# Substitutions in a minibinder against eIF3 subunit K

The target was eukaryotic translation initiation factor 3 subunit K from Digenea.

Target sequence: MICKIPKRNRPSVGGAFTGASLEVFHVMDRKTVIKSKLQGIESYNPEHITALEEHLSWQIINNDYDFEANLALLRLYQFYPERFNAECARLVLLKAIISMSHSDFTLCKYLIHLEHLSEEPLSQVVELGFLLETCRFSEFWTKIKENPKVFSAIPGFRESVCRFIVQIISQTYQRISKPLLMSFLDMSENDLKQFIKQFEWSEITDHHNQLILINNHEENIKSIQIRERVNFDSITSMSGAFRPSKSDFFIKTNIQS

Starting binder sequence: MLRAFQLFDKAIKDFLAFKKAMEDDSVSKKEKKKHLKIFLKRAKNILKQLEKILKSVDSEEDKKIVKFQKEQVENLMDLAEEVYEEAMSS

This is the structural model for those sequences.
């Protein structure tokens, strides 16, 4: 059998492969290599810490989320406390926040020793997650603005948070004051007007109050039933086993086929 | 100490498998309840084994680590019940 070897990257193995670029294999190898570091006893090897930290950076740059790899990194920090990297732990927590999984964020916090969670920079991220989980959205944005460098490194962070807020509002309100909605989304009046068009929410006026009428999907089908309000004591993750638009428990929407 | 970290890692992996089952719409409500019971039973067994290790370690630093791990397994059990209740309300 005659095989062709790519000019750029010739394998040392006798001519078995043609037609595919070794560069393609290098891209595929990143994910395979990371997976191998998570298997069995290799998941305890401290030499993997640097590679998992670099993979975290790759996730941020590529707007990707590899929760199992990030947990493995946190577990290695527990095994090798001298290798603990507070900036990487901060980024893991922030990625968990924008995944909108309460259990992901909570699980990450469980894997970080309290000494680290109670100190900067992690204490700021934990407080931020708490504000989001308790629906204290105006305070959340204030905290972000007070620490812009802490949160500017993650692509799509603002977009993810705004989508979450919209979902909570659509499950909680039929009408919301325009100033309150601007505060919750941290938007100017002009930005809000453009943003709510995609949800078909409308501006109305009632007794000198500027309000936004919430449209919960197909015109009047979902607006019939009074929704149970979200308790500010807790919040349910969007990425869980249920989807809020299909759910009828603690955040009850008027859902009719 | 390696054993303690392996037990804690097992609790985490068991929780992730449980969470995937709760997120799977094709899994019946009865089957989801079985998943919760299995997870809680395994977590309780892990707690017993961690307690045994806690009594056998000499280092105060190692004791703090195992105590932390026990606390987090207990917290995972609470979180699993929360995840289950949210899934059952759908």
């Amino acid at each position: 059998m005659i095989c062709k070897i790519p000019k750029r990257n010739r394998p040392s193995v006798g001519g078995a492969f043609t037609g595919a670029s070794l560069e393609v294999f290098h891209v595929m190898d990143r994910k395979t290599v990371i997976k191998s570091k998570l298997q069995g006893i290799e998941s305890y090897n401290p030499e993997h810490i640097t590679a998992l930290e670099e993979h975290l950076s790759w996730q941020i740059i590529n707007n990707d989320y590899d929760f199992e790899a990030n947990l493995a990194l946190l577990r290695l920090y527990q095994f090798y406390p001298e290798r603990f990297n507070a900036e990487c732990a901060r980024l893991v927590l922030l990625k968990a926040i924008i995944s909108m999984s309460h259990s992901d964020f909570t699980l990450c916090k469980y894997l970080i020793h309290l000494e680290h969670l109670s100190e900067e920079p992690l204490s700021q991220v934990v407080e931020l997650g708490f504000l989001l989980e308790t629906c204290r959205f105006s305070e959340f944005w204030t905290k972000i603005k007070e620490n812009p460098k802490v949160f500017s490194a993650i692509p799509g962070f603002r977009e993810s948070v705004c989508r979450f807020i919209v979902q909570i509002i659509s499950q909680t309100y039929q009408r919301i004051s325009k100033p309150l909605l601007m505060s919750f989304l941290d938007m100017s009046e002009n930005d809000l007007k453009q943003f709510i068009k995609q949800f078909e929410w409308s501006e109305i006026t009632d007794h000198h109050n500027q309000l936004i009428l919430i449209n919960n999907h197909e015109e009047n089908i979902k607006s019939i039933q009074i929704r149970e309000r979200v308790n500010f004591d807790s919040i349910t993750s969007m990425s869980g086993a249920f989807r809020p638009s299909k759910s009828d428990f603690f955040i009850k929407t008027n859902i009719q086929s | 100490m390696l054993r303690a970290f392996q037990l804690f890692d097992k609790a985490i992996k068991d929780f992730l498998a449980f969470k995937k089952a709760m997120e799977d719409d094709s899994v019946s409500k009865k089957e989801k309840k079985k998943h919760l019971k299995i997870f809680l039973k395994r977590a309780k067994n892990i707690l017993k084994q961690l307690e045994k290790i806690l009594k056998s370690v000499d280092s105060e630093e190692d004791k703090k680590i195992v105590k932390f791990q026990k606390e987090q397994v207990e917290n995972l059990m609470d979180l699993a019940e929360e995840v289950y209740e949210e899934a059952m309300s759908s």

All structures and binding changes described here were computed for each variant, not measured.

## Helices 1 and 3 of the binder

The first mutant was A4L/L76I. Binder Ala4, on helix 1, had no stable contact with the target, while binder Leu76, on helix 3, rested against target Leu107. Under A4L/L76I, predicted binding was far better, and this became the running best.

Leu4 now reached target Phe79, and Ile76 stayed on target Leu107. As the pose shifted, binder Phe5 gained target Ser43 and Leu76, and binder Lys19 hydrogen-bonded to target Ser101. The added hydrophobic contact at position 4 was a plausible cause, but neither substitution was tested alone.

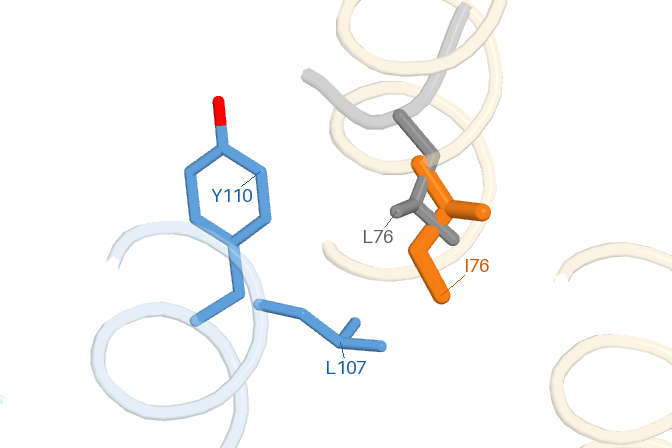
L76I beside target Leu107 and Tyr110, with the old side chain in gray, the new one in orange and target residues in blue. The close-ups each come from a single predicted structure, whose polar contacts are dashed; the text goes by what most predictions agree on, which may be fewer bonds.

F5R/I12V changed helix 1. Binder Phe5 sat among target Ser43, Tyr44, Arg75, Leu76 and Phe79, and binder Ile12 touched target Leu107. For this pair, the computed verdict on binding was strongly unfavorable.

The mutant could not be placed reliably on the target. Putting a positive charge into a largely hydrophobic site beside target Arg75 was probably costly, though the shorter valine may also have contributed.

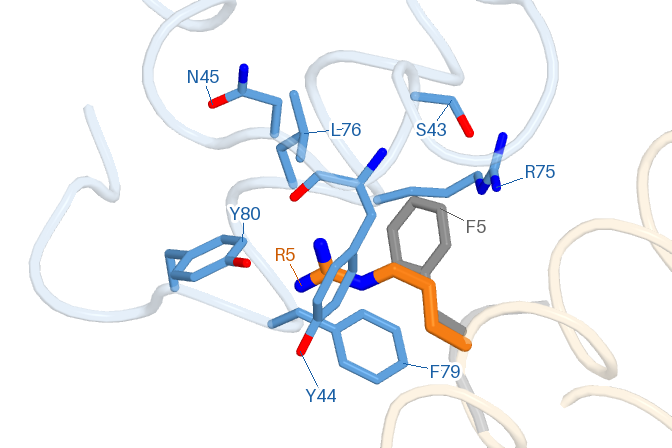
F5R laid onto the earlier design's pose, near target Tyr44, Arg75, Leu76 and Phe79.

N75T/L79Q altered helix 3, where binder Asn75 lay against target Tyr110 and binder Leu79 contacted target Ser103, Thr106, Leu107 and Tyr110. The predicted effect on the binder's hold: much looser.

No dependable complex emerged. Glutamine may have been too polar for the surface that leucine had covered, but its effect could not be separated from the threonine's.

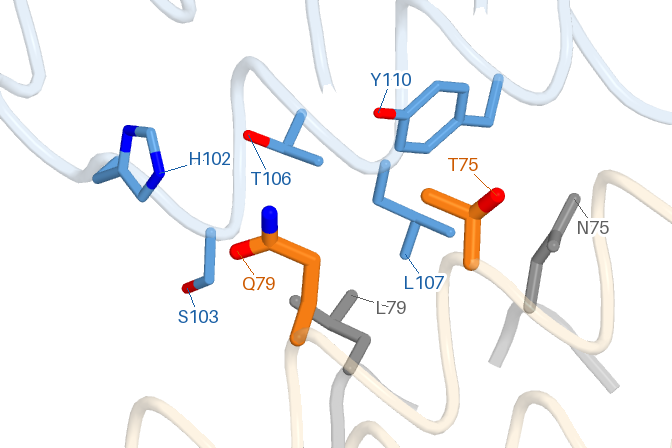
N75T and L79Q with target Ser103, Thr106, Leu107 and Tyr110.

L16V shortened binder Leu16, which touched target Phe67, Glu68 and Leu71. By prediction, it made little or no difference to binding, and it was not carried forward.

Val16 kept only target Glu68. In the shifted pose, binder Ile12 met target Arg75 and binder Lys20 formed a salt bridge with target Glu68, while binder Lys19 lost its hydrogen bond to target Ser101. These gains and losses may have roughly cancelled.

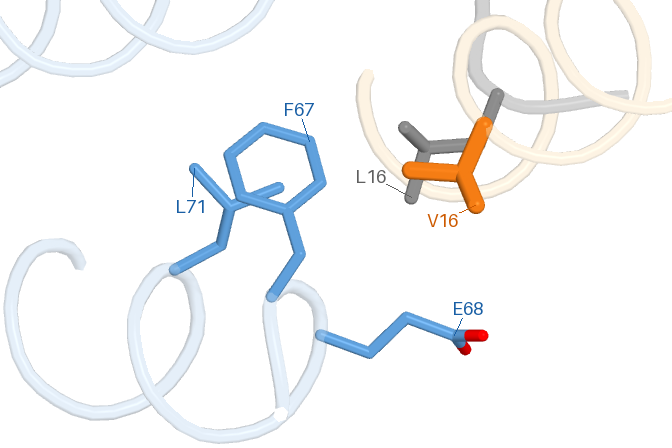
L16V beside target Phe67, Glu68 and Leu71.

Q72R replaced binder Gln72, which hydrogen-bonded to target Gln78 and to the backbone of target Tyr110. Under Q72R, modelled binding was far worse.

Arg72 kept the backbone bond and leaned on Tyr110, but the bond to Gln78 was gone. The pose moved, and binder Phe5 lost target Ser43, Arg75 and Leu76, although binder Gln6 and Phe15 picked up target Tyr44 and Ser103, respectively. The longer, charged side chain seemed to fit only at the expense of the seating of Phe5 on the other helix.

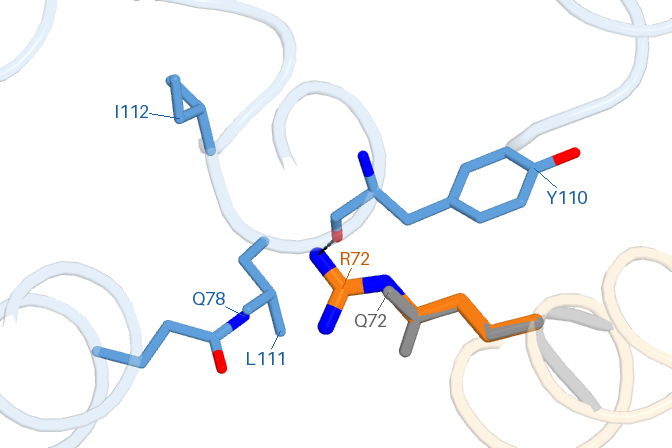
Q72R near target Gln78, Tyr110 and Leu111, with the old binder laid onto the new pose.

## The target patches around Tyr44 and Tyr110

F5Y/L79N added a hydroxyl to binder Phe5, in the site lined by target Tyr44, Leu76 and Phe79, and replaced binder Leu79, which lay on target Leu107 and Tyr110 among others. Looking at F5Y/L79N, the predicted verdict was heavily unfavorable.

There was no trustworthy pose to inspect. Both substitutions put polar groups where nonpolar ones had met the target, and burying such groups without a hydrogen-bond partner is expensive. Either could have been responsible.

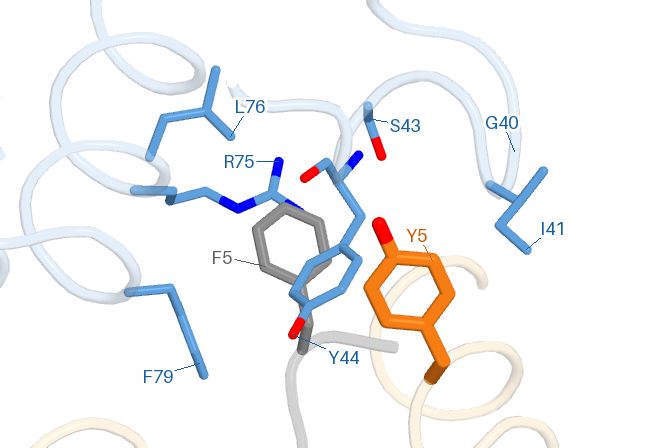
F5Y superposed on the earlier design's pose, among target Ser43, Tyr44, Arg75, Leu76 and Phe79.

F5L/D9G took the ring of binder Phe5 out of that same site and removed the side chain of binder Asp9, which formed a salt bridge with target Arg75. The pair was predicted to impair binding severely.

Leu5 held only target Tyr44 and Phe79, and Gly9 hardly reached Arg75. As the binder shifted, its Ile12 left target Leu107, and its Lys13 and Lys19 lost hydrogen bonds to the target's Leu38 backbone and Ser101. A less well filled site, the missing charge pair and glycine's low helix propensity could all have mattered.

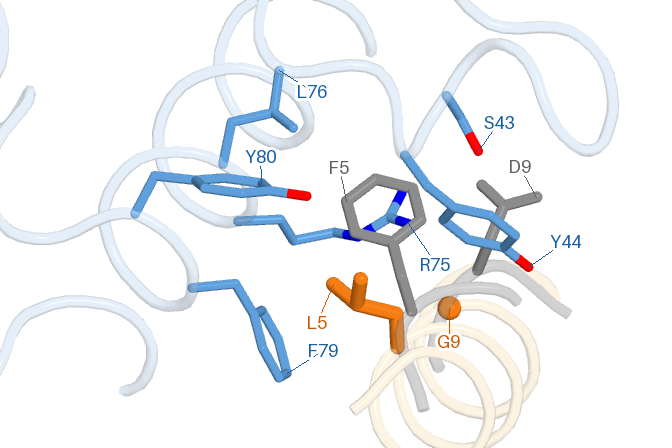
F5L and D9G with target Tyr44, Arg75, Leu76 and Phe79.

L2M/L79M exchanged binder Leu2, which touched target Ile41 and Tyr44, and binder Leu79, on the target helix bearing Ser103 and Tyr110. The expected result was a much looser hold on the target.

Met2 kept both partners. Met79 retained target Ser103, Thr106 and Tyr110 but lost Leu107. In the shifted pose, binder Ile12 also lost Leu107, binder Leu16 lost target Leu71, and the hydrogen bond from binder Lys13 disappeared. This hinted that position 79 needed leucine's branched shape as well as its hydrophobicity, though Met2 could not be cleared.

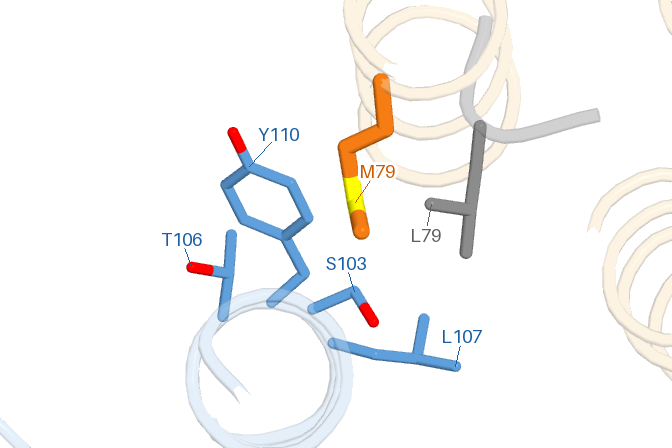
L79M against target Ser103, Thr106, Leu107 and Tyr110.

## The middle of helix 1

D9Q/L16V neutralized binder Asp9, the salt-bridge partner of target Arg75, and again shortened binder Leu16 beside target Phe67, Glu68 and Leu71. Under these substitutions, computed binding was far worse.

Gln9 only grazed target Leu38, Ser43 and Arg75, and Val16 only brushed Glu68. Binder Lys13 and Lys19 lost their hydrogen bonds to target Leu38 and Ser101. Since L16V alone had been about neutral on the same background, the loss of the aspartate was the likelier cause, possibly made worse by the valine.

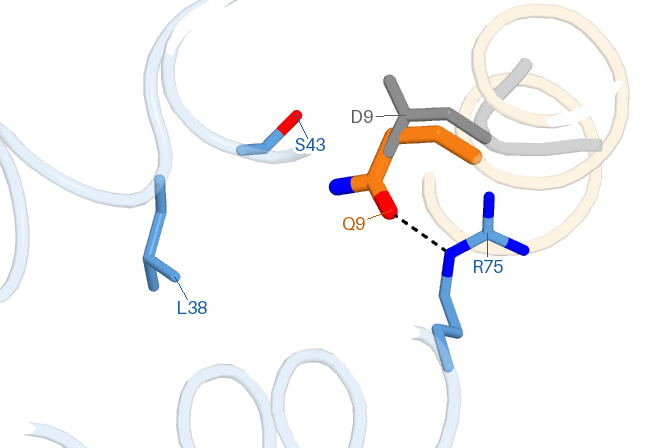
D9Q near target Leu38, Ser43 and Arg75.

L16F/E86L enlarged binder Leu16 at that same site and replaced binder Glu86, which had only marginal contact with target His102. Here the modelled verdict on binding was strongly unfavorable.

Phe16 kept target Phe67, Glu68 and Leu71, while Leu86 made no lasting contact. The pose shifted, bringing binder Ile12 to target Leu71 and breaking the bond from binder Lys13 to the target backbone. These modest contact changes did not explain so large a drop.

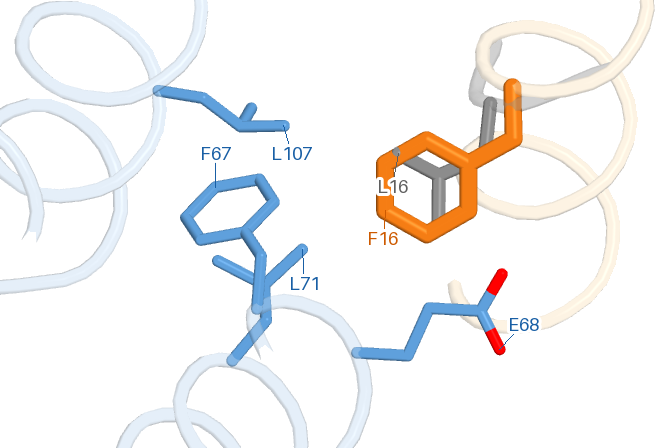
L16F with target Phe67, Glu68, Leu71 and Leu107.

F8G removed the side chain of binder Phe8, which lay against target Arg75 and Leu111. F8G was predicted to improve binding, and it joined A4L/L76I in the running best.

Gly8 scarcely contacted Arg75, but the binder resettled so that its Ile12 touched that arginine and its Gln69 and Gln72 hydrogen-bonded to it. In exchange, Ile12 left target Leu107, and binder Lys13 and Gln72 lost their bonds to the target backbone. The ring had probably been keeping Arg75 from better polar partners, a reminder that a residue in contact is not necessarily helping.

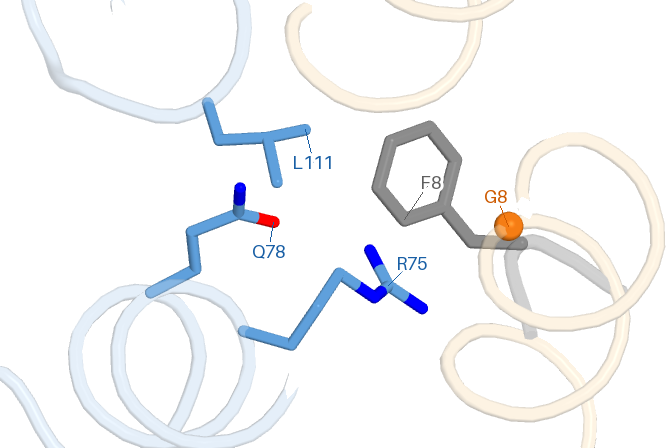
F8G beside target Arg75, Gln78 and Leu111.

## The target surface from Ser101 to His113

I12F/L79H was made on the new running best, in which binder Ile12 touched target Arg75 and Leu111 and binder Leu79 still covered target Ser103, Thr106, Leu107 and Tyr110. The computed effect on the hold: far looser.

The prediction gave no convincing arrangement of the two chains. Rigid rings may have fitted poorly where aliphatic side chains had sat, and histidine also added polarity, but the two effects were not separable.

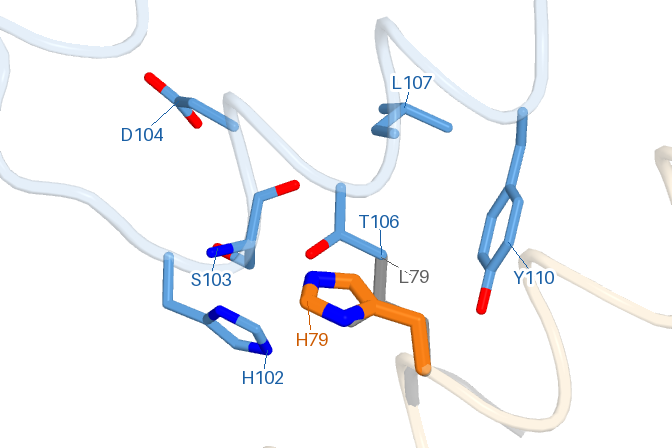
L79H laid onto the earlier design's pose, by target Ser103, Thr106, Leu107 and Tyr110.

L4K/K19N changed both ends of helix 1's binding face. Binder Leu4 touched target Phe79, while binder Lys19 hydrogen-bonded to target Ser101 and Ser103 and formed a salt bridge with target Asp104. Under L4K/K19N, predicted binding was much worse.

The binder took a different pose, in which neither new residue kept a consistent contact. Lysine was presumably a poorer match for Phe79, and asparagine lacked the reach and charge to pair with Asp104. Either loss might have dislodged the helix.

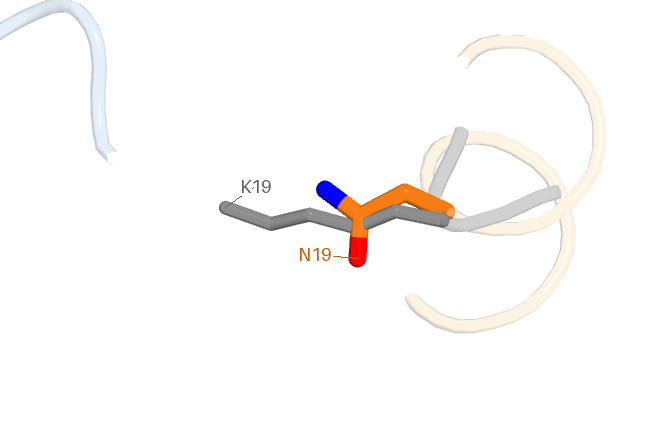
K19N with the old binder laid onto the new pose and no target residue close enough to be drawn.

A11N/F68Y altered binder Ala11, which had no regular target partner, and binder Phe68, which contacted target Gln78, Leu111 and His113. Looking at this pair, the predicted verdict was about neutral, and the running best stayed as it was.

Asn11 likewise found no partner. Tyr68 kept Gln78 and His113 and hydrogen-bonded to the His113 backbone, but gave up Leu111. Binder Gln72 also lost its bond to target Arg75, and binder Leu79 lost target Tyr110. The new hydrogen bond may have just offset those losses.

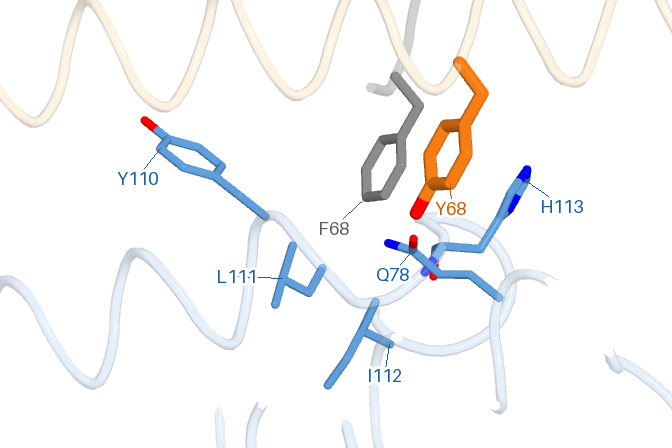
F68Y with target Gln78, Leu111 and His113.

## Around target Leu71 and Leu107

L16F was then tried alone, again replacing the binder leucine that touched target Phe67, Glu68 and Leu71. It was predicted to impair binding and was not kept.

Phe16 retained Phe67 and Leu71 and traded Glu68 for target Leu107, while binder Gln72 lost its hydrogen bond to target Arg75. Given that valine had been tolerated earlier, this site seemed to accept a smaller side chain more readily than a bulky ring.

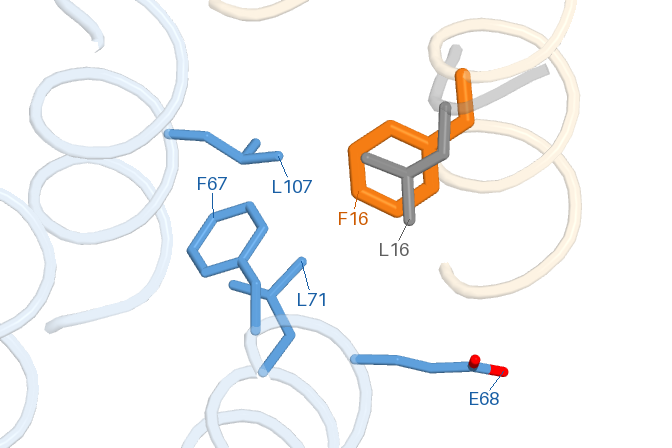
The single substitution L16F among target Phe67, Glu68, Leu71 and Leu107.

I12V/N75D trimmed binder Ile12, next to target Arg75 and Leu111, and put a negative charge in place of binder Asn75, against target Tyr110. The modelled hold on the target was much looser.

No reliable binding mode was found. Lost hydrophobic contact, or the cost of stripping water from an aspartate beside the tyrosine ring, could have been the reason. I12V appeared only in pairs, so its own effect remained unknown.

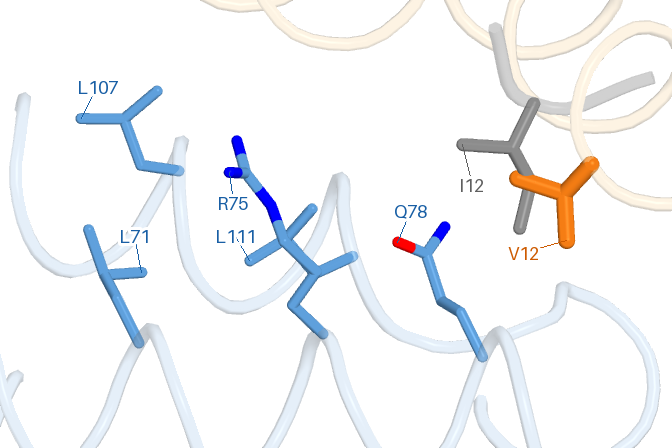
I12V near target Leu71, Arg75, Leu107 and Leu111.

## The interface as a whole

The best design overall was A4L/F8G/L76I, with a confidently modelled interface and far better predicted binding than the start.

Final sequence: MLRLFQLGDKAIKDFLAFKKAMEDDSVSKKEKKKHLKIFLKRAKNILKQLEKILKSVDSEEDKKIVKFQKEQVENIMDLAEEVYEEAMSS

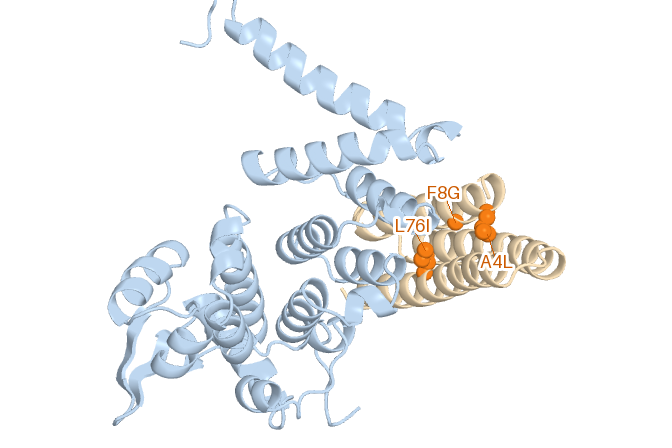
The final complex, with the target in pale blue, the binder in pale orange and the side chains that differ from the start as orange spheres.

On binder helix 1, the predictions favored hydrophobic cover for target Tyr44, Leu76 and Phe79, supplied by Phe5 with Leu2 and Leu4 alongside. They also favored medium-sized aliphatic residues at positions 12 and 16, and a long, positive Lys19 facing target Asp104. Around target Arg75, they preferred open space at binder position 8 and hydrogen bonds from Gln69 and Gln72, which also reached target Gln78. Binder Asp9 appeared important while Phe8 was present, although it was not among the final contacts.

On binder helix 3, the favored arrangement had Ile76 and Leu79 over target Leu107, a neutral Asn75 on target Tyr110, and either phenylalanine or tyrosine at position 68.

The clearest things to avoid in the binder were arginine at 72 and phenylalanine at 8 or 16. Every mutant that replaced Phe5, Asp9, Ile12, Lys19, Asn75 or Leu79 was also predicted to bind far worse, so those residues looked safest left alone, though that evidence came entirely from paired substitutions.